Substitutions in a minibinder against a DUF4252 protein

The target was a DUF4252 domain-containing protein from Cytophagia.

Target sequence: MKKVVLTVMLAMFATVVNAQDNAISKYFEKYVDDPSFMHVNFSGKMFQMISQLEMDNPEEQKMVEESLGKIKRVQVLGKDSNVDGRKMYSEALSMIKGKGFDELMSVREEDKDIRFYIKEKNNKIDELFMVMGGDNEFGMLSIVGDGIDLNMLYKLSKKIGMDGFEELEFLDDKRGG

Starting minibinder: NRRITFSGPSSPEMREAAERALRAFDNFRRLAREGGEDPDAVLYALLLAIISFLAIVLLRLRR

Predicted complex (target, then binder):
Amino acid sequence: MKKVVLTVMLAMFATVVNAQDNAISKYFEKYVDDPSFMHVNFSGKMFQMISQLEMDNPEEQKMVEESLGKIKRVQVLGKDSNVDGRKMYSEALSMIKGKGFDELMSVREEDKDIRFYIKEKNNKIDELFMVMGGDNEFGMLSIVGDGIDLNMLYKLSKKIGMDGFEELEFLDDKRGG
Amino acid sequence: NRRITFSGPSSPEMREAAERALRAFDNFRRLAREGGEDPDAVLYALLLAIISFLAIVLLRLRR
Repeated sequence: MKKVVLTVMLAMFATVVNAQDNAISKYFEKYVDDPSFMHVNFSGKMFQMISQLEMDNPEEQKMVEESLGKIKRVQVLGKDSNVDGRKMYSEALSMIKGKGFDELMSVREEDKDIRFYIKEKNNKIDELFMVMGGDNEFGMLSIVGDGIDLNMLYKLSKKIGMDGFEELEFLDDKRGG
Repeated sequence: NRRITFSGPSSPEMREAAERALRAFDNFRRLAREGGEDPDAVLYALLLAIISFLAIVLLRLRR
């Protein structure tokens, strides 16, 4: 009896770990040594450090810890010219097919399409994936987490989202001059 | 113009959040592409894009 339960638990653990690491990471690695692509990588250590920043009150500290503090890594891949972005877009969509991702929204712009996917478990976020493809541009964003709390993320987004966007516009104006 | 379609019921609040998230991501890509960028500004733009996109999930899930 107990040996069967242990065996099932070990098999479930191994399956989850293997399934999560292979598809998206391999797609990023195909292009990591190509200098024509923009490749951005942020480690979970950085998000842990951000989650330890002192906040005005304990509720805000919990919002950050249970949301941003659960991020394990963020990867971005992009190229703005001389790329068959529609082909790479189709490849990326095929890569995640059957992997437990749910589509949240799609965006049509001039000559490109954007799709936004999430993988969640037990009302928490395990993975976020966004892909953009057009005739001469491609982009994708992957966020891997360890149970990002949706309620804390919502509270955080309402508290700081508008002020943060204004700060970005200030930096853009200073550089765009 | 961009056309945003959600995979379920939507609201003006969801559309506004999506528009902010897409703008933040556009700013992130531009800042990262231009080279010689302030690393703090690039990180900040990415964090805002992440937070904004994830807020759309929660709004969709709260029915």

All structures and outcomes described here were computed, and no affinity was measured.

The first candidate carried the binder substitutions R29->A, E37->G and R60->L, which together were predicted to be tolerated. In the first helix, R29 had formed salt bridges with target D80 and E137 and lain against M132, close to the like charge of K112. Alanine gave up all of this. Loop position 37 had no stable contact either way, and L60 in the second helix met target L104 as arginine had. The pose shifted, bringing binder L22 and F25 against target F116, which may have offset the losses. The starting design remained the template, the sequence on which further candidates were built.

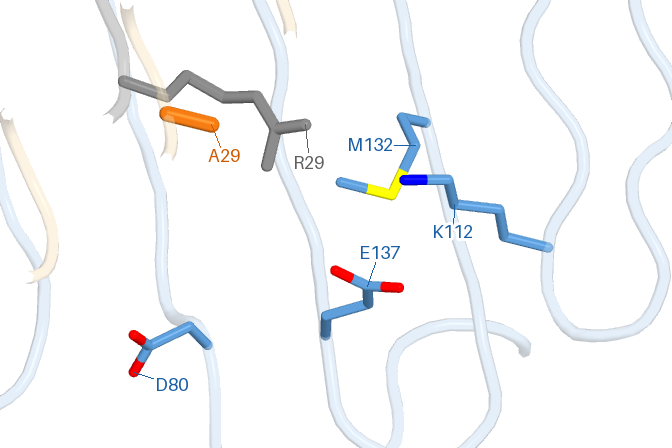
R29->A beside target D80, K112, M132 and E137, with the old side chain gray, the new one orange and target residues blue. In every panel, a dashed line is a polar contact in that particular model; the text follows the consensus of the predictions, so the two can differ.

R29->L alone scored below the template. Leucine only grazed target M38, G78, D80 and M132, leaving a nonpolar group among charges that it could not pair with. Since alanine had been tolerated, albeit with other substitutions, the lost salt bridges were probably not the whole explanation, and leucine's bulk may also have fitted poorly. R29 was kept.

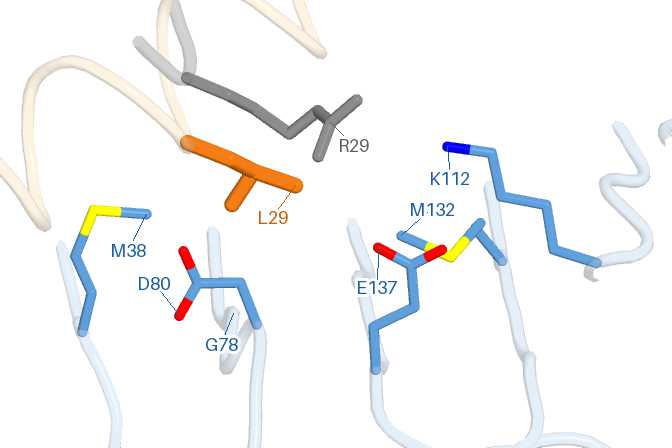
R29->L among target M38, D80, M132 and E137.

With R23->I, L48->F and L61->I, computed binding was about unchanged. Position 23 lost only a glancing contact with target E169. In the second helix, position 48 exchanged target G164, F165 and L168 for I160, and position 61 let go of target E120. These particular contacts appeared replaceable, and the template stood.

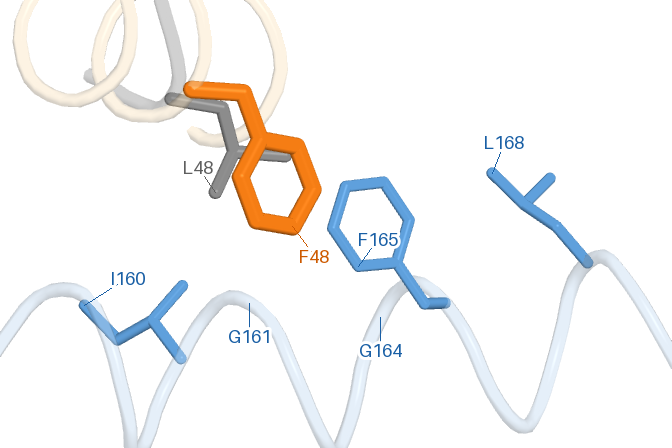
L48->F near target I160, G164, F165 and L168.

A55->H, in the second helix, was predicted to be advantageous. Alanine had made no lasting contact, whereas the longer histidine reached target S157, a small polar residue compatible with its ring. Binder F53 and L54 also gained contacts with target L128 and I148, respectively, so the benefit may have come partly from how the helix settled. This candidate became the template.

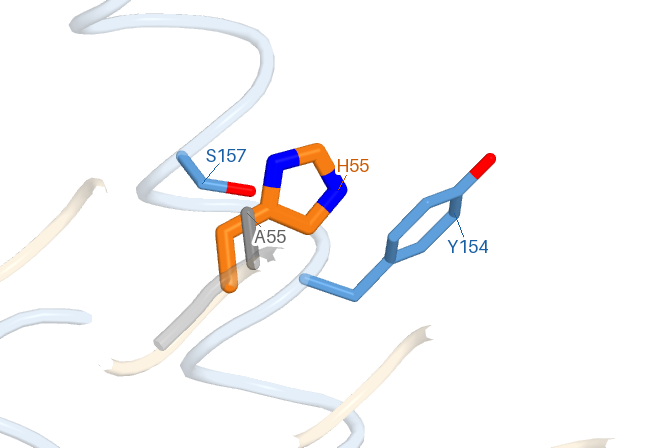
A55->H beside target Y154 and S157.

L58->V scored level with the new template and was not adopted. Leucine had rested against target L150 and Y154, and valine kept both while adding L153. This hydrophobic patch on a target helix apparently accepted either side chain.

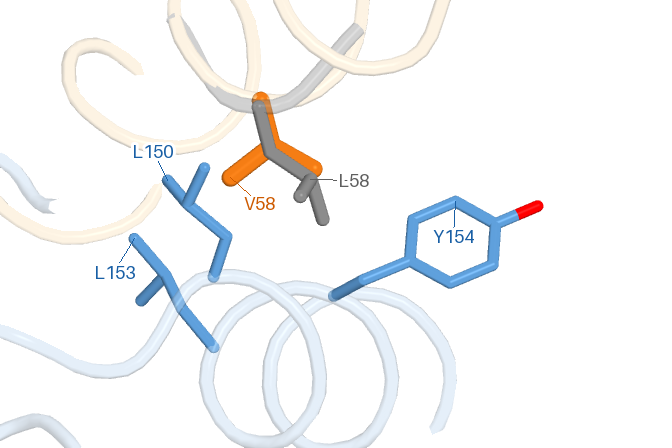
L58->V against target L150, L153 and Y154.

Combining R23->H with L46->W gave a poorer predicted binder, which was set aside. H23 reached target D172, where arginine had only brushed F165 and E169. In the second helix, L46 had lain against target F42, but tryptophan met V76 and L141 instead. The large indole may have fitted poorly against the target's strands, although its effect could not be separated from that of H23.

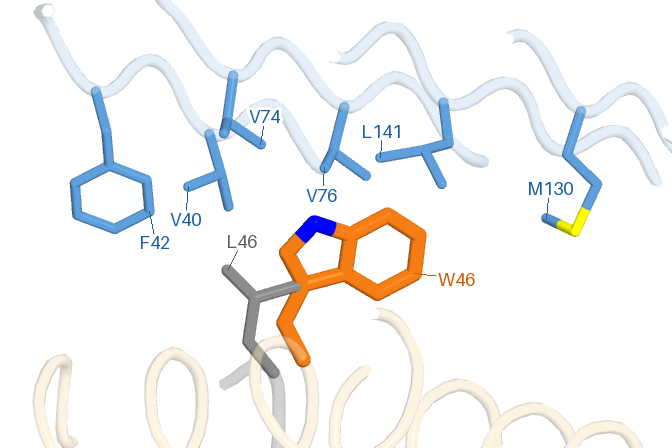
L46->W among target F42, V76 and L141.

Computed binding went down sharply with T5->H, F6->I and A24->M. In the template, the binder's strand paired with a target strand through backbone hydrogen bonds, joining binder R3, T5 and the adjoining S7 to target R108, S106 and L104. Now H5 paired with target R108 and S7 with target S106, a slip of two residues that cost R3 its pairing. I6 still met target M105, and M24 found no stable partner. The altered register was a plausible cause, though no single substitution could be blamed, and none was kept.

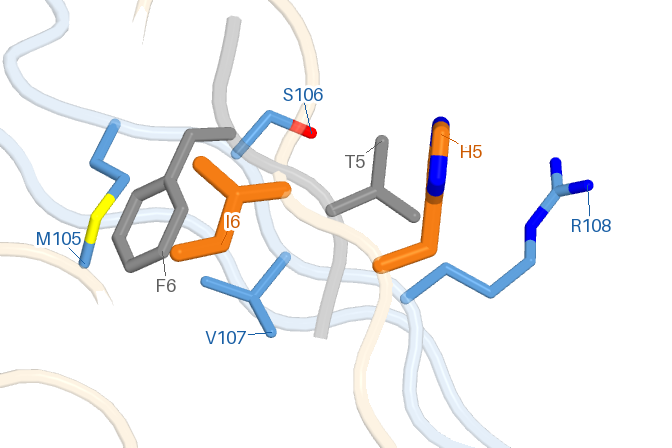
T5->H and F6->I along target M105 to R108, with the old binder laid onto the new pose.

L22->Y, in the first helix, was predicted to be very damaging. Tyrosine preserved leucine's contact with target V107, added I114 and formed a hydrogen bond to E109. On the other helix, however, binder I51 lost target L68 and binder L54 lost target I148. The local contacts did not explain so large a fall, but a bigger, more polar side chain may have disturbed the seating of the helices. L22 stayed.

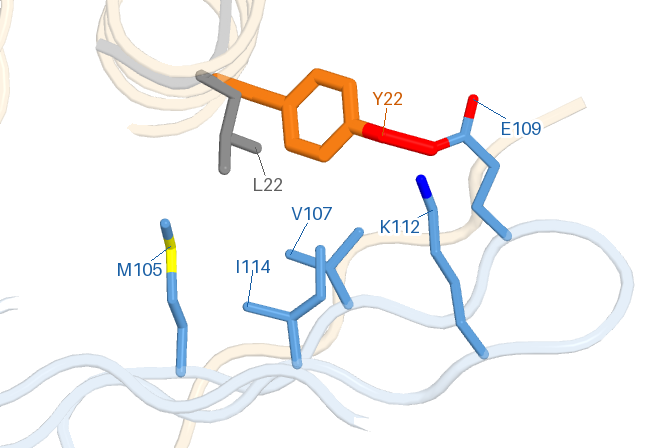
L22->Y beside target V107, E109 and I114.

Shortening a second-helix side chain by I56->V was predicted to be harmless. Valine retained target L104 and lost F116, suggesting that isoleucine's extra reach mattered little. The template was unchanged.

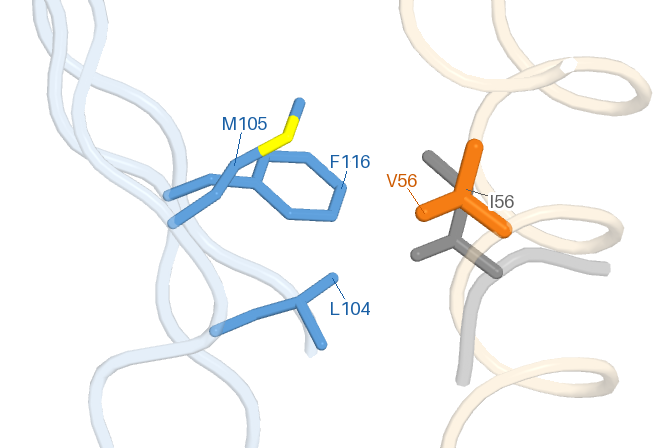
I56->V near target L104, M105 and F116.

The candidate with R2->S and L22->R scored far below the template and was dropped. It could not be placed reliably on the target, so its contacts were unknown. R2 had lain against target V107 and formed a salt bridge with E109, which serine could not reproduce. Arginine at 22 introduced a charge where leucine had met the nonpolar target V107. Either change could have been responsible.

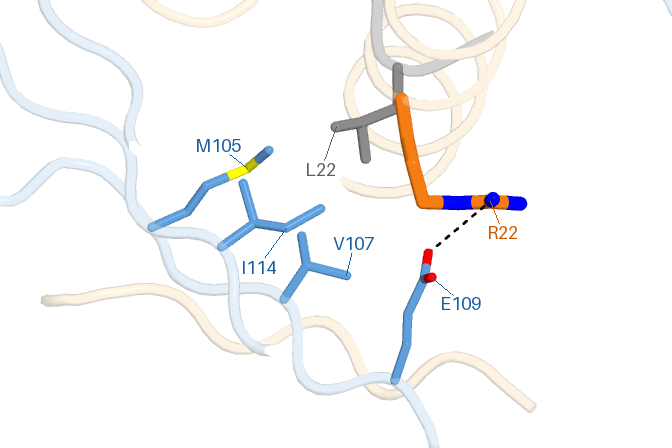
L22->R with target M105, V107, E109 and I114.

A18->E and F28->V, both in the first helix, made a much poorer predicted binder, again without a dependable pose. A18 had sat against target M105, and F28 had covered target M38 and V76. Glutamate may have crowded a nonpolar site with a charge, while valine may have been too short to replace the ring. Neither was carried forward.

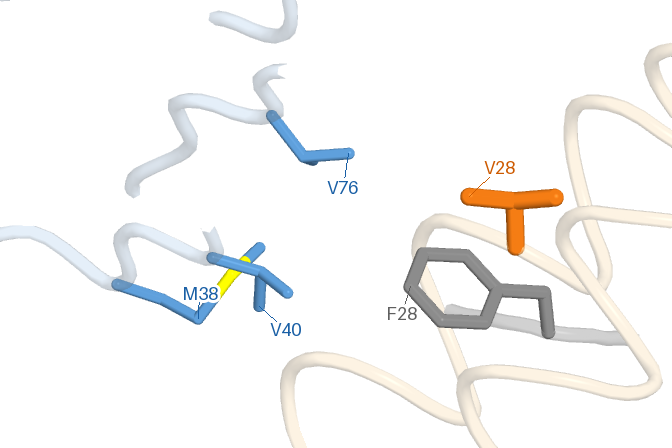
F28->V with target M38, V40 and V76.

R3->Q left computed binding about where it was. Glutamine removed a positive charge near target R108 and preserved the backbone hydrogen bond to it. This strand position seemed to contribute mainly through its backbone, and the template retained R3.

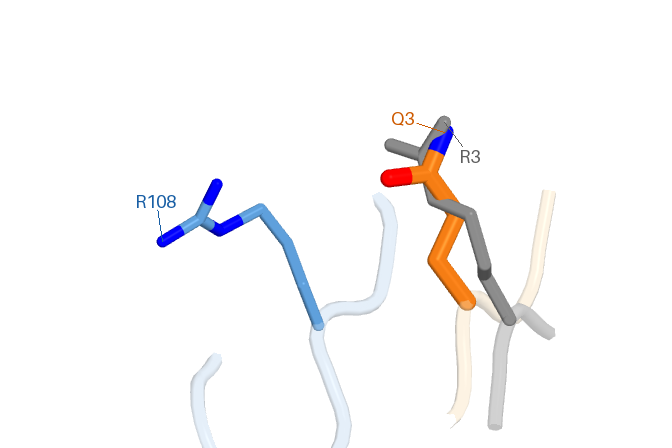
R3->Q opposite target R108.

Computed binding went up with L43->F, L46->I and F53->W, all in the second helix. Where L43 had met target F42, phenylalanine also reached target M46, F47 and I50. Binder I46 maintained the contact with target F42. W53 kept target F116, L128, M130 and L141 and extended to F129 and I143. The larger aromatic groups probably filled the hydrophobic surface more completely, but the pose also shifted, and credit belonged to the set. All three entered the template.

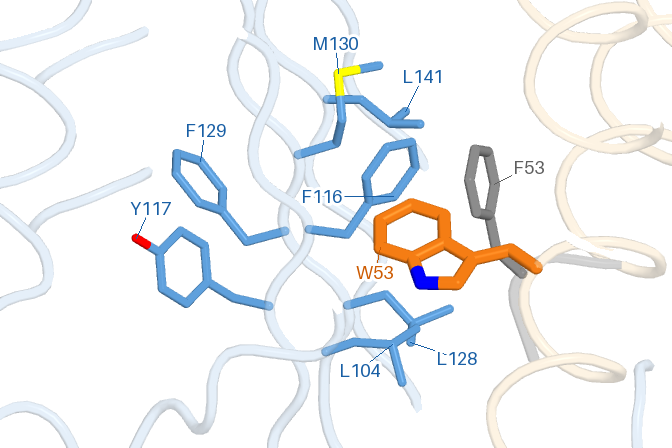
F53->W against target F116, L128, F129, M130 and L141.

Together, I4->T, F25->H and N27->I were predicted to be severely harmful, and no trustworthy pose emerged. In the template, I4 on the strand touched target V107, F25 in the first helix lay against target F116, M130 and L141, and N27 had no regular partner. Making the hydrophobic side chains at 4 and 25 more polar was a likely cause. The candidate was discarded.

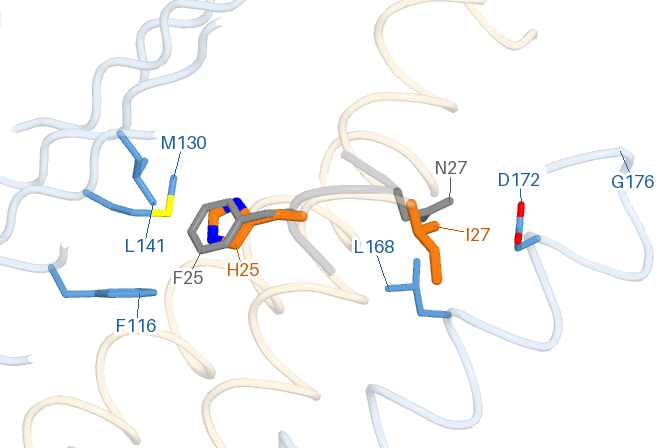
F25->H and N27->I with target F116, M130, L141, L168 and D172.

L54->F scored far below the template. The ring kept leucine's contacts with target L128 and L153 and added I148, while farther along the second helix V57 lost target L104 and L61 lost target E120. These exchanges did not clearly account for the size of the drop, though the pocket may have been too tight for a rigid ring. L54 was retained.

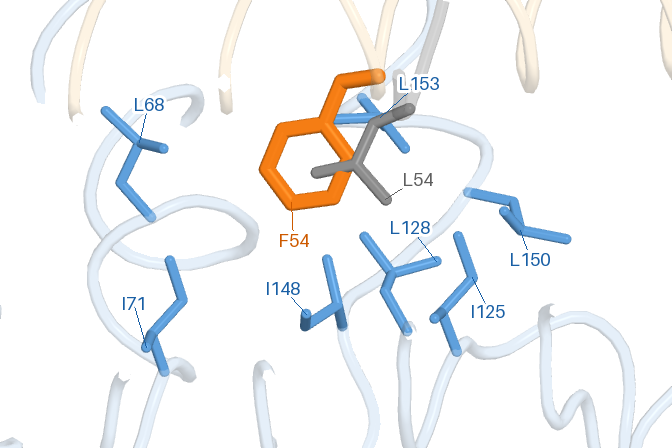
L54->F among target L128, I148, L150 and L153.

With F43->V and I46->W, computed binding went down steeply. Valine lost the hold that F43 had on target F42, M46, F47 and I50. W46 kept target F42 and added V74, but the pose moved, and binder L47 and I51 both parted from target L68. Tryptophan at 46 had now appeared in two poorer candidates, which suggested excess bulk, although it was never tested alone. The template stood.

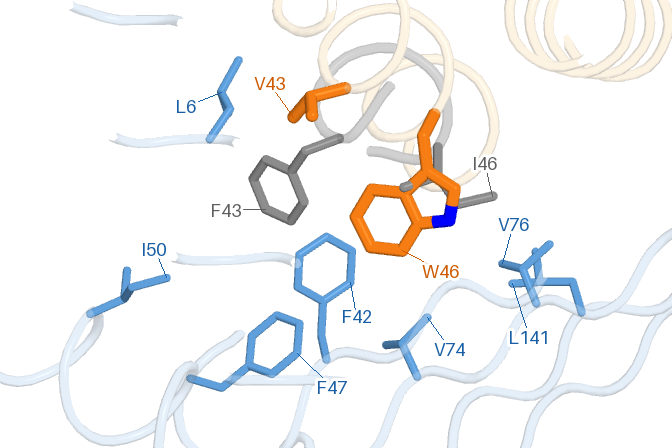
F43->V and I46->W near target F42, F47, I50 and V74.

The pair T5->L and H55->F was predicted to be tolerated and was not taken up. L5 preserved the backbone hydrogen bond to target S106, which needed no particular side chain. H55 no longer had a persistent contact in this template, and phenylalanine only skimmed target S157, so histidine's polar character appeared dispensable by this stage.

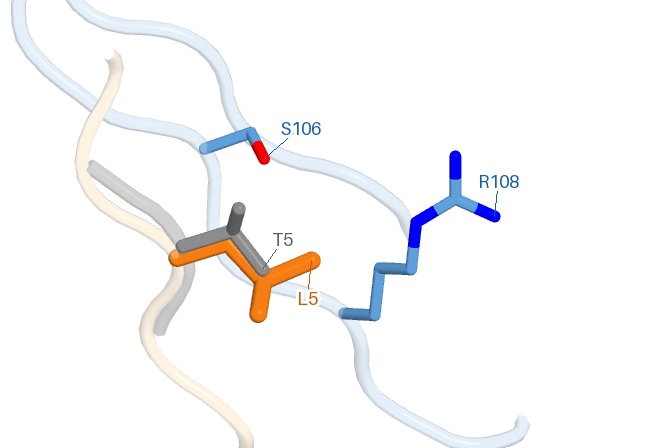
T5->L beside target S106 and R108.

F25->I with L61->K scored above the template. I25 remained against target F116 and M130 while giving up L141. Near the end of the second helix, L61 had simply leaned on the acidic target E120. Lysine formed a salt bridge with it, donated a hydrogen bond to target N123 and touched target L150. This chemical match was a plausible source of the gain, but the substitutions were not separated, and new polar contacts also joined binder R20 to target E166 and binder Y44 to target E54. Both substitutions were kept.

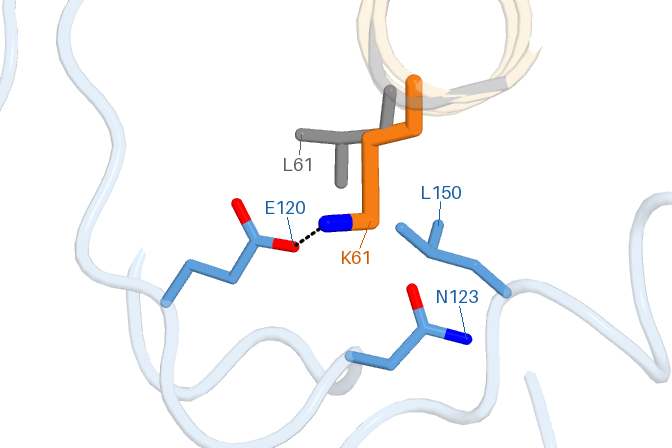
L61->K beside target E120, N123 and L150.

That candidate was the best design overall. It carried F25->I, L43->F, L46->I, F53->W, A55->H and L61->K, and it was a far better predicted binder than the starting design, with a confidently modelled interface.

Final sequence: NRRITFSGPSSPEMREAAERALRAIDNFRRLAREGGEDPDAVFYAILLAIISWLHIVLLRKRR

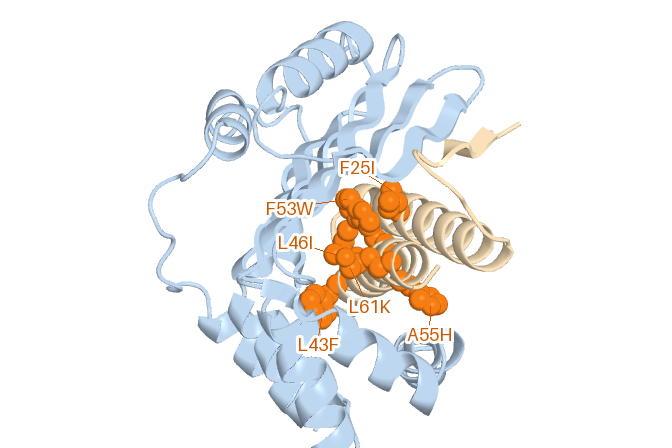
The final complex, with the target pale blue, the binder pale orange and side chains that differ from the start as orange spheres.

Overall, the predictions favored a binder that paired positions 3, 5 and 7 with the backbone of target R108, S106 and L104 and covered the target's hydrophobic surface with two helices. Large aromatic residues were favored at binder 43, facing target F42 and F47, and at binder 53, facing target F116 and M130, in combination with isoleucine at 46. Leucine was preferred at binder 22 and 54, and the best design kept nonpolar residues at 4 and 25, alanine at 18 and phenylalanine at 28. Among polar contacts, it had arginine at 29 near target D80 and E137 and lysine at 61 near target E120. Histidine was favored over alanine at binder 55, where phenylalanine was later tolerated.

The predictions argued most directly against aromatic rings at binder 22 and 54 and against leucine at 29. Less certainly, because the substitutions came in groups, they disfavored tryptophan at 46, charges at 18 and 22, polar residues at 4 and 25, valine at 28 and 43, and changes that moved the binder's strand out of register.